# Side-chain recognition in a minibinder for KaiB

The target is the circadian clock oscillator protein KaiB.

Target sequence: MSPRKTYILKLYVAGNTPNSVRALKTLKNILEVEFQGVYALKVIDVLKNPQLAEEDKILATPTLAKVLPLPVRRIIGDLSDREKVLIGLDLLYGELQDSDDF

Starting binder sequence: SLSEFIENAFYNAFEQIKERGVSSEDAKEIFEEIYDIFADVGPDNAEEAEEFMEYFYKKFEEQ

The predicted pose of the binder on its target:
Amino acid sequence: MSPRKTYILKLYVAGNTPNSVRALKTLKNILEVEFQGVYALKVIDVLKNPQLAEEDKILATPTLAKVLPLPVRRIIGDLSDREKVLIGLDLLYGELQDSDDF
Amino acid sequence: SLSEFIENAFYNAFEQIKERGVSSEDAKEIFEEIYDIFADVGPDNAEEAEEFMEYFYKKFEEQ
């Protein structure tokens, strides 16, 4: 039996700003509603962990990084925008202007 | 269990890296990103994640 598809996600935030709170709320809602697999989400506060943000080359917050499923993708900007997050997670077809893949 | 989840995450990464033909350098980065998720949970989880990372990366290189 094939293993379940796993989502490995990081959300980089700068403290508890309204944008960071909204981004996390939107992401958790999407995972609860749209998710059919198993996931891990790590929230990284760049104000508390600036070395991790530097190592991961994070230039803006909030940033959502999808590590799995491949491709690795980073999405910045208004992450309270559900459609943008869904496109970034490959749950909806669409165009992203502020993303990096590899 | 958390141990099963950690193992499954590295297994899924290994399978997807093989399918995509990702470079060795990129594969290492992906495995390290997954390790980072679990490294702060606790010392036993960090050790376990490191063991899975080393196992699957070695297996990737043998392909």

All structures here are computed rather than measured, so every effect on binding is a prediction.

## Helix 1 and its neighbors

The first mutant combines A9F and D40S. Ala9, in the binder's helix 1, rests against KaiB's Ile8, while Asp40, in helix 2, forms a salt bridge with KaiB's Lys42. The pair may render the binder less potent than the incumbent, here the starting design. No reliable bound arrangement emerges. Phenylalanine may crowd Ile8, and serine gives up a charge, but the effects cannot be separated.

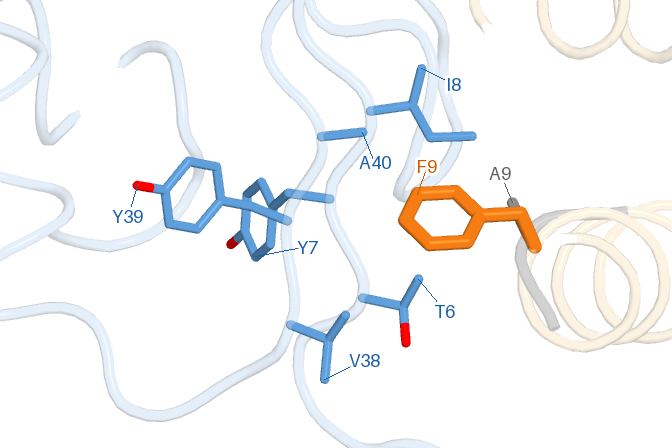
A9F beside KaiB's Thr6, Ile8 and Val38, with the old side chain gray, the new one orange and target residues blue. In every panel, a dashed line is a polar contact in that particular model; the text goes by what most predictions agree on, which may be fewer bonds.

Next come A9E, Q16M and I30M. Besides Ala9, these replace Gln16, which lies against the target's Pro69 and Leu70 and hydrogen-bonds to the Leu70 backbone, and Ile30, which touches its Leu70 and Val72. The predicted hold on the target is far weaker. The docking is uncertain, but a carboxylate beside nonpolar Ile8 and the loss of glutamine's hydrogen-bonding amide are both plausible costs.

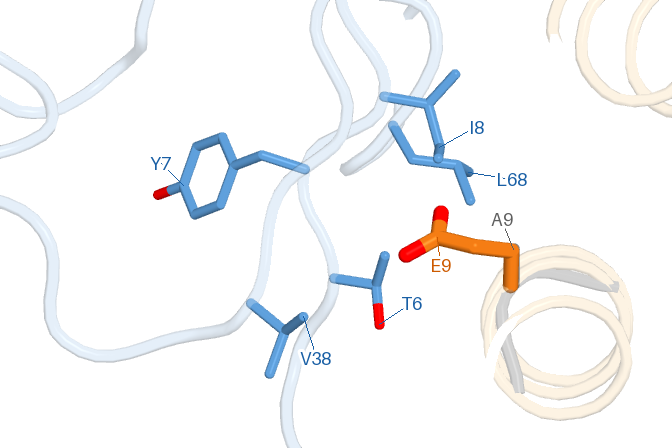
A9E overlaid on the incumbent's pose, near KaiB's Thr6, Ile8 and Leu68.

Q16V replaces the same glutamine, while E29N alters a helix 2 glutamate that touches KaiB's terminal Phe102. In the model, the combination seems to hurt binding badly, leaving no convincing complex. Valine cannot hydrogen-bond through its side chain and is a poor helix former, although E29N may share responsibility.

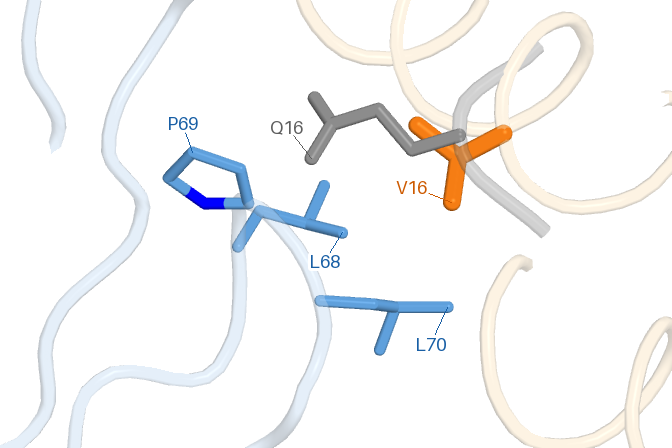
Q16V with KaiB's Leu68, Pro69 and Leu70.

A13E and Q16I change neighboring turns of helix 1, where Ala13 sits against the target's Leu68 and Gln16 meets the loop just beyond it. Following these substitutions, the binder is predicted to bind much more weakly, and its placement is unresolved. Glutamate would press a charge against leucine, while isoleucine again removes the polar tip at position 16.

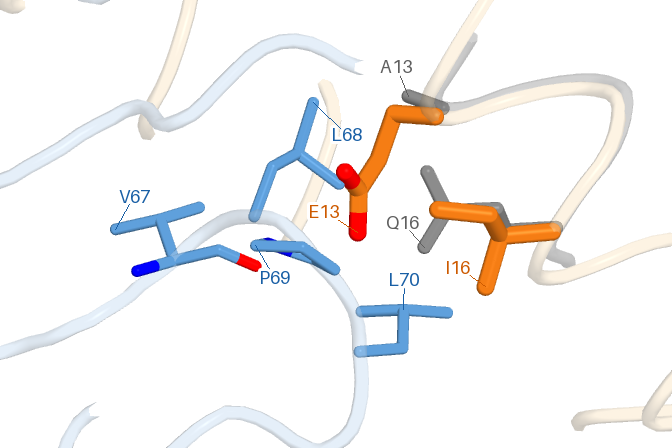
Q16I and A13E superimposed on the incumbent's pose, beside KaiB's Val67, Leu68, Pro69 and Leu70.

## Helix 2 and the strands around Lys10

A13V changes the alanine facing KaiB's Leu68, and E33F replaces a helix 2 glutamate that lies on the target's Val67 and forms salt bridges with its Lys10 and Arg74. Adding both should, by prediction, make binding far weaker. With no dependable structure, the cause is uncertain: valine may be too wide for its site, or the aromatic ring may fit poorly among the charged residues.

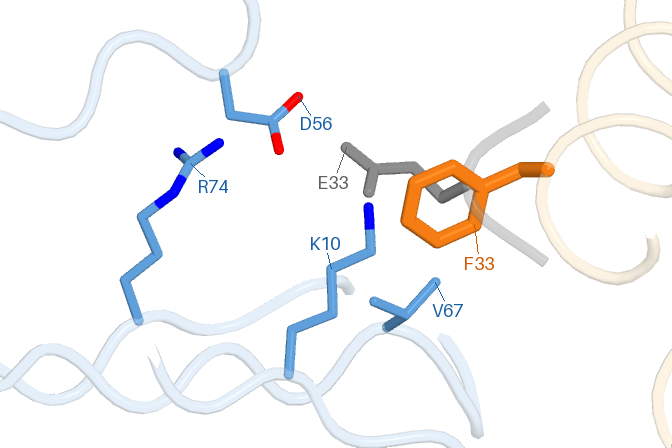
E33F among KaiB's Lys10, Asp56, Val67 and Arg74.

E33L and D40N remove the acids that pair with the target's Lys10 and Arg74, and with its Lys42, respectively. Checked in silico, the mutant looks about even with the incumbent, which stays. Leu33 keeps the Val67 contact, and Asn40 only grazes Lys42. Meanwhile the binder's Glu29 pairs with Arg74, and its Asp36 pairs with Lys42 and settles against Lys10. Neighboring acids apparently compensate, suggesting that neither original carboxylate is indispensable.

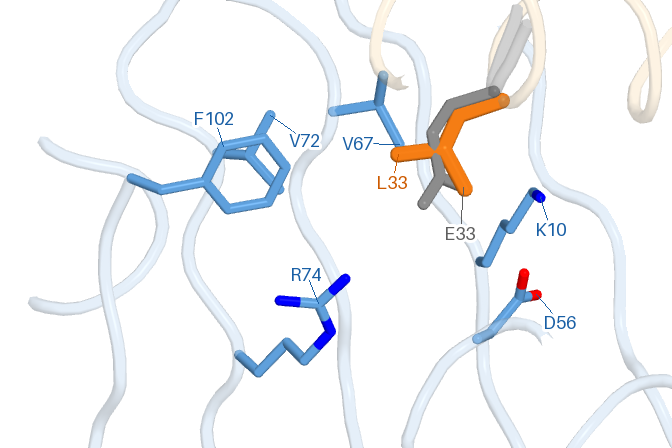
E33L with KaiB's Lys10, Val67 and Arg74.

E33D and I37V each shorten a helix 2 side chain by one carbon. Glu33 reaches KaiB's Lys10, Arg74 and Val67, while Ile37 lies across its Ile8, Lys10 and Lys42. Together they may render the binder far more potent in the prediction, and this mutant becomes the incumbent.

Asp33 keeps Val67 and the Lys10 salt bridge, and now also packs against that lysine, though it loses Arg74 and sits near the like charge of the target's Asp56. Val37 retains the isoleucine's partners and adds Ala40. The binder's Phe38 gains the target's Ile8 and Ala40, while its Phe5 leaves Ile8. Shorter side chains may let helix 2 seat more closely on the strands, but neither substitution can be credited alone.

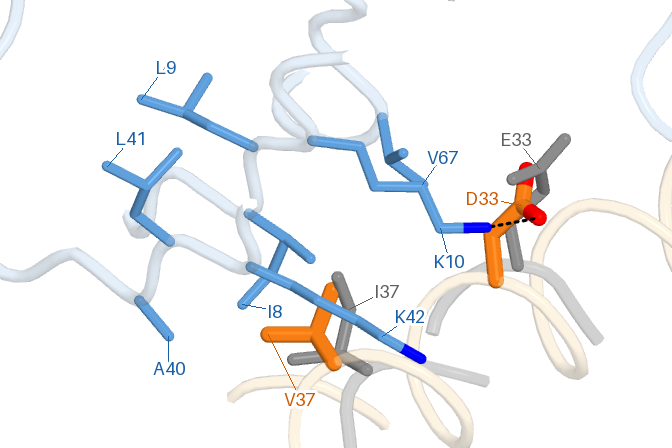
I37V and E33D against KaiB's Ile8, Lys10, Ala40, Lys42 and Val67.

A9V enlarges the alanine near the target's Ile8. It comes with I30V, trimming a residue that touches Leu70, Val72 and Phe102, and V37A, trimming the valine on Ile8, Lys10, Ala40 and Lys42. In this variant the computed hold is much weaker, and no bound position can be trusted. If shortening helped at position 37, it may have a limit, since alanine would leave much of the strand surface uncovered.

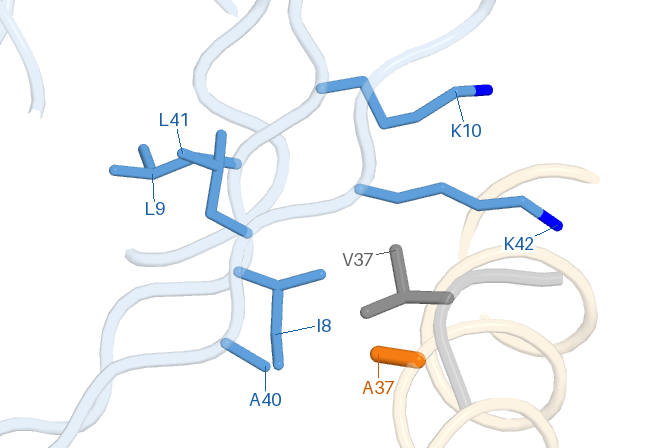
V37A facing KaiB's Ile8, Lys10, Ala40 and Lys42.

A9L, N12T and V37H alter the alanine near KaiB's Ile8, the asparagine hydrogen-bonded to its Thr6, and the valine on its strands. The modelled set seems to hurt binding severely and yields no credible docking. Histidine's polar ring may not fit the valine's space, leucine may crowd position 9, and threonine may fall short of Thr6.

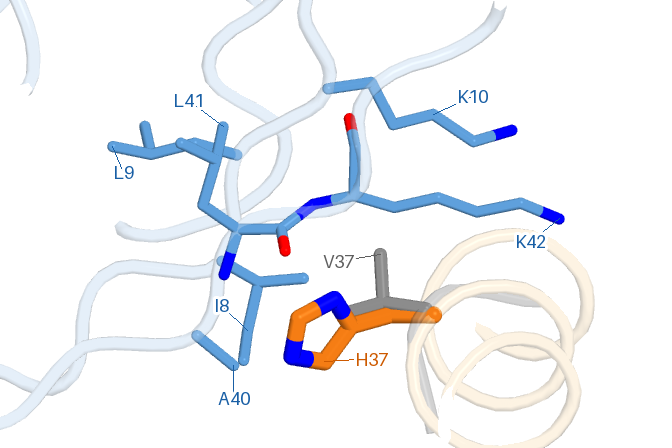
V37H placed on the incumbent's pose, near KaiB's Ile8, Lys10, Ala40 and Lys42.

I30V and V37A return, this time with D33W, which replaces the aspartate paired with the target's Lys10 and touching its Val67. Following these changes, binding is expected to be far weaker, with no settled complex. Tryptophan may be too bulky, as phenylalanine may have been here. However, both mutants containing I30V and V37A fare poorly, so lost nonpolar packing could suffice as an explanation.

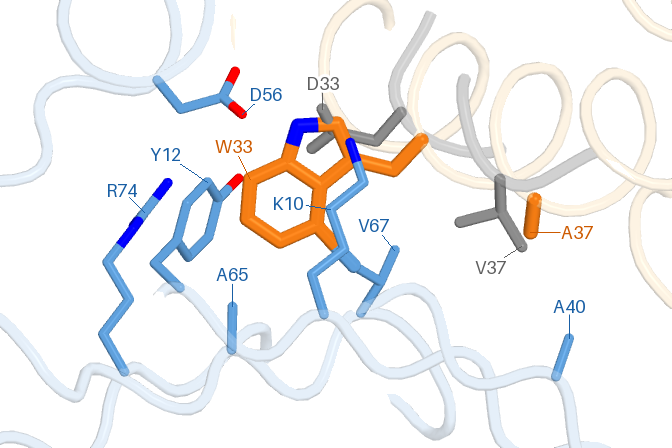
D33W and V37A with KaiB's Lys10, Ala40, Asp56 and Val67.

## The margins and the nonpolar center

L2D and V41N put polar residues at the start of helix 1 and in helix 2, where neither Leu2 nor Val41 has a lasting contact with KaiB. Adding them should make predicted binding tighter, and the mutant becomes the incumbent, retaining E33D and I37V.

Neither new residue engages the target steadily. The binder's Val37 gains KaiB's Leu41, while Asp33 loses its packing on Lys10 and Asp36 its backbone hydrogen bond to Lys42. These shifts do not clearly explain the gain. An aspartate near a helix's amino terminus can stabilize it, so the benefit may lie within the binder.

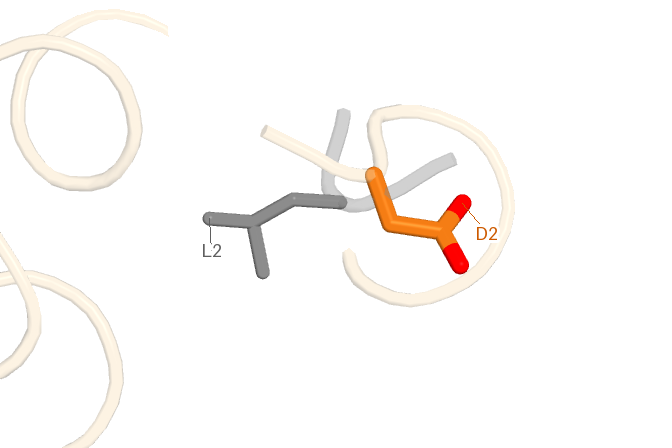
L2D, with no target residue close enough to be drawn.

R20V replaces a helix 1 arginine lying on the target's Leu70 and Pro71, and V37E replaces the valine covering its Ile8, Lys10 and residues Ala40 to Lys42. Checked computationally, this looks like a large downgrade, with no well-defined binding mode. Nearby lysines might seem to invite glutamate, but position 37 also covers nonpolar atoms, where burying a charge would be costly. Valine at position 20 may also lack the necessary reach.

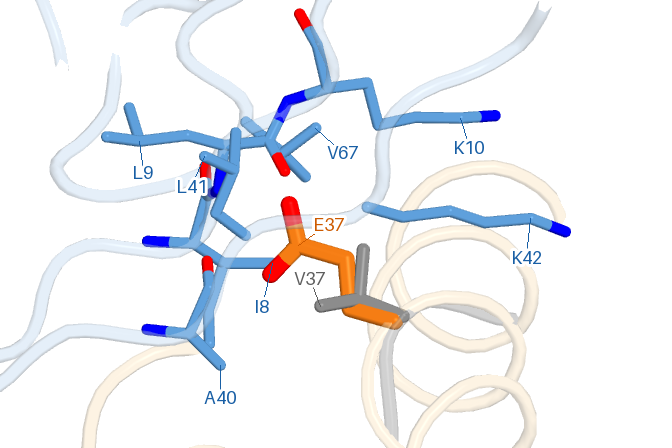
V37E overlaid on the incumbent's pose, among KaiB's Ile8, Lys10, Leu41 and Lys42.

A9V now accompanies R20T. In the incumbent, Ala9 only brushes KaiB's Thr6, Ile8 and Leu68, while Arg20 spans Leu70 and Pro71. The pair may make the modelled binder less potent. Val9 does pack against Thr6 and Ile8, and Asp33 regains its packing on Lys10, but Thr20 reaches only Leu70. The binder's Asn12 loses its hydrogen bond to Thr6, and its Phe5 leaves the target's Tyr39 and Ala40. Extra bulk at position 9 may gain local contact by displacing the surrounding helix.

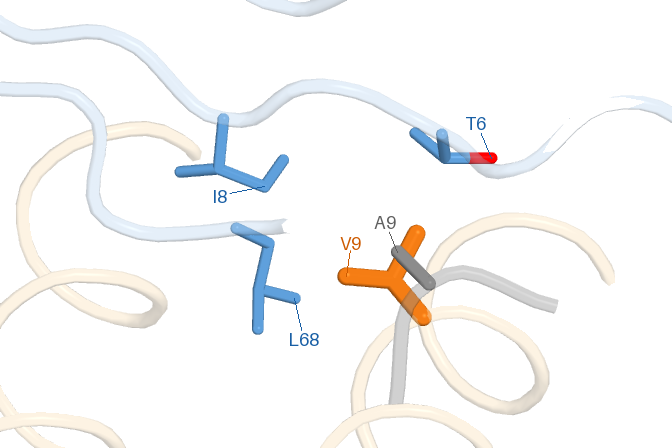
A9V beside KaiB's Thr6, Ile8 and Leu68.

F5Y, A9I and I34F all enlarge binder side chains. Phe5 touches the target's Val38, Tyr39 and Ala40, Ala9 lies close to its Ile8, and Ile34, in helix 2, contacts Ile8 and Leu68. The predicted grip of this variant is far weaker, and its position on KaiB is unclear. The combined volume may overfill the space around Ile8.

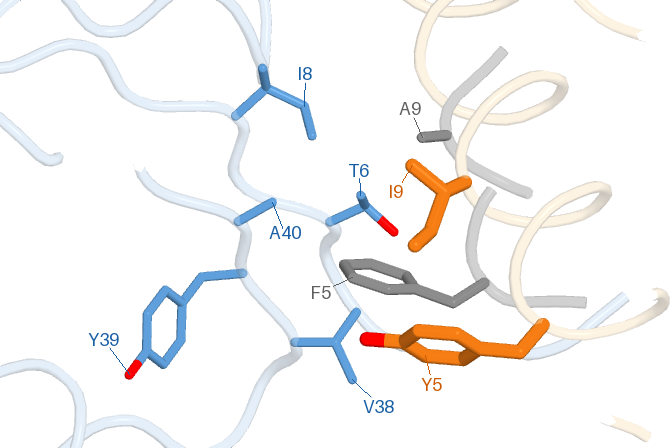
F5Y and A9I mapped onto the incumbent's pose, near KaiB's Thr6, Ile8, Val38, Tyr39 and Ala40.

A9M changes the lightly touching alanine again, while V22Q alters a binder loop residue that just reaches KaiB's Leu70. In the calculations, these seem to hurt binding greatly. Met9 packs on Thr6 and Ile8, and Gln22 remains marginal. Helix 2 recovers contacts with the target's Lys10 and Lys42, including the Asp40 salt bridge, but Val37 loses Leu41. As with valine at position 9, Asn12 loses its Thr6 hydrogen bond and Phe5 leaves Tyr39. The repetition suggests that bulk here disturbs helix 1, although a cost from V22Q cannot be excluded.

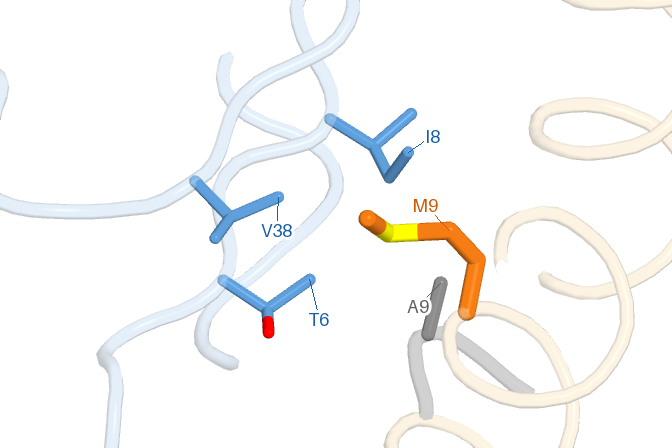
A9M with KaiB's Thr6, Ile8 and Val38.

## Helix 1 along Thr6 and the Leu70 loop

F5V, N12Q and Q16E run along one face of helix 1. Phe5 covers KaiB's Val38 to Ala40, Asn12 hydrogen-bonds to its Thr6, and Gln16 lies on Pro69 and Leu70, bonding to the latter's backbone. Following these substitutions, the binder is predicted to bind more strongly, and all three pass into the new incumbent.

Val5 only skims Val38. The longer Gln12 lies against the target's Lys5 and Thr6 and hydrogen-bonds to the Thr6 backbone. Glu16 preserves the glutamine's contacts and adds a salt bridge with Lys5. Unlike the nonpolar replacements tried at position 16, glutamate can still accept a hydrogen bond. Engaging Lys5 plausibly contributes, and the Phe5 ring appears dispensable in this setting, though no substitution is isolated.

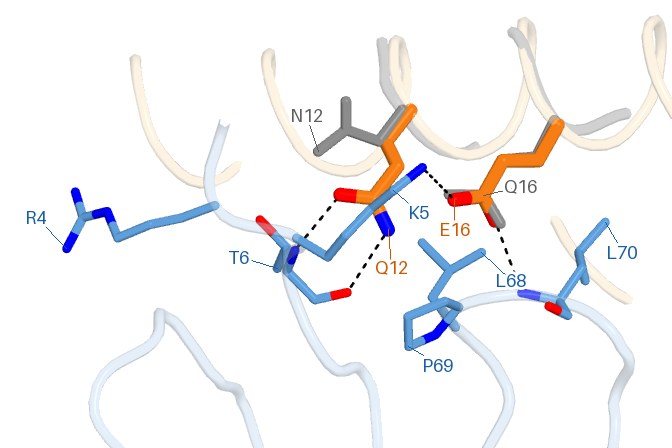
Q16E and N12Q beside KaiB's Lys5, Thr6, Pro69 and Leu70.

Q12P replaces the glutamine contacting the target's Lys5 and Thr6, while A13Y replaces the alanine against its Leu68. Adding them is expected to make binding far weaker, and no reliable complex results. Proline would remove the side-chain hydrogen bond and probably distort the helix, while tyrosine may find no room beside Leu68.

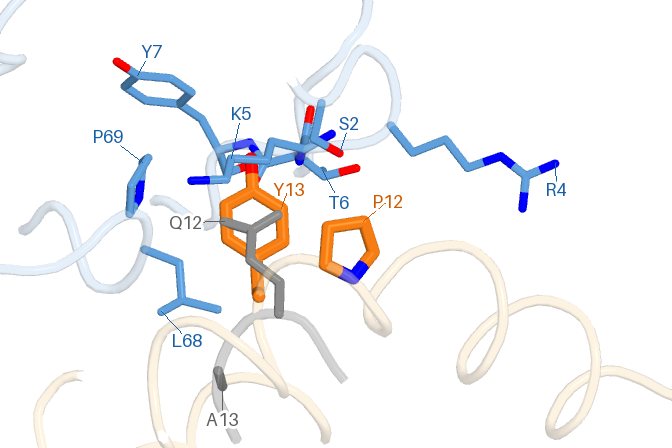
A13Y and Q12P near KaiB's Lys5, Thr6, Leu68 and Pro69.

## What KaiB favors in a binder

The best design carries L2D, F5V, N12Q, Q16E, E33D, I37V and V41N. It is predicted to bind far better than the start, with a confidently modelled interface.

Final binder sequence: SDSEVIENAFYQAFEEIKERGVSSEDAKEIFEDIYDVFADNGPDNAEEAEEFMEYFYKKFEEQ

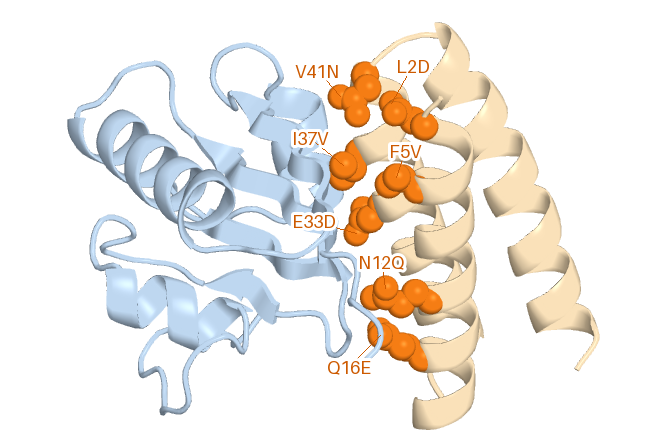
The final complex, with KaiB pale blue, the binder pale orange and side chains that differ from the start as orange spheres.

The predictions favor a closely fitted nonpolar center. The binder's Ile34, Val37 and Phe38 cover KaiB's Ile8 and nearby strand residues, while its Ile30 meets Leu70 and Val72. Position 37 does best with valine, in company with Asp33; mutants with alanine, histidine or glutamate there fare poorly. Positions 9 and 13 appear to need alanine's small size, since every mutant enlarging either loses ground.

Around this center, the models favor polar side chains with suitable reach: Gln12 for the target's Thr6 backbone, Glu16 for its Lys5 and the Leu70 backbone, and a long residue such as Arg20 across Leu70 and Pro71. The binder's Asp33 and Asp36 complement KaiB's Lys10 and Lys42, with Asp40 alongside, although neighboring acids can apparently cover for one another. Polar residues suit the noncontacting positions 2 and 41.

The predictions argue against aromatic bulk at position 33, nonpolar residues at position 16, buried charges and proline within helix 1. Because every mutant carries several substitutions, these preferences are inferences from combinations.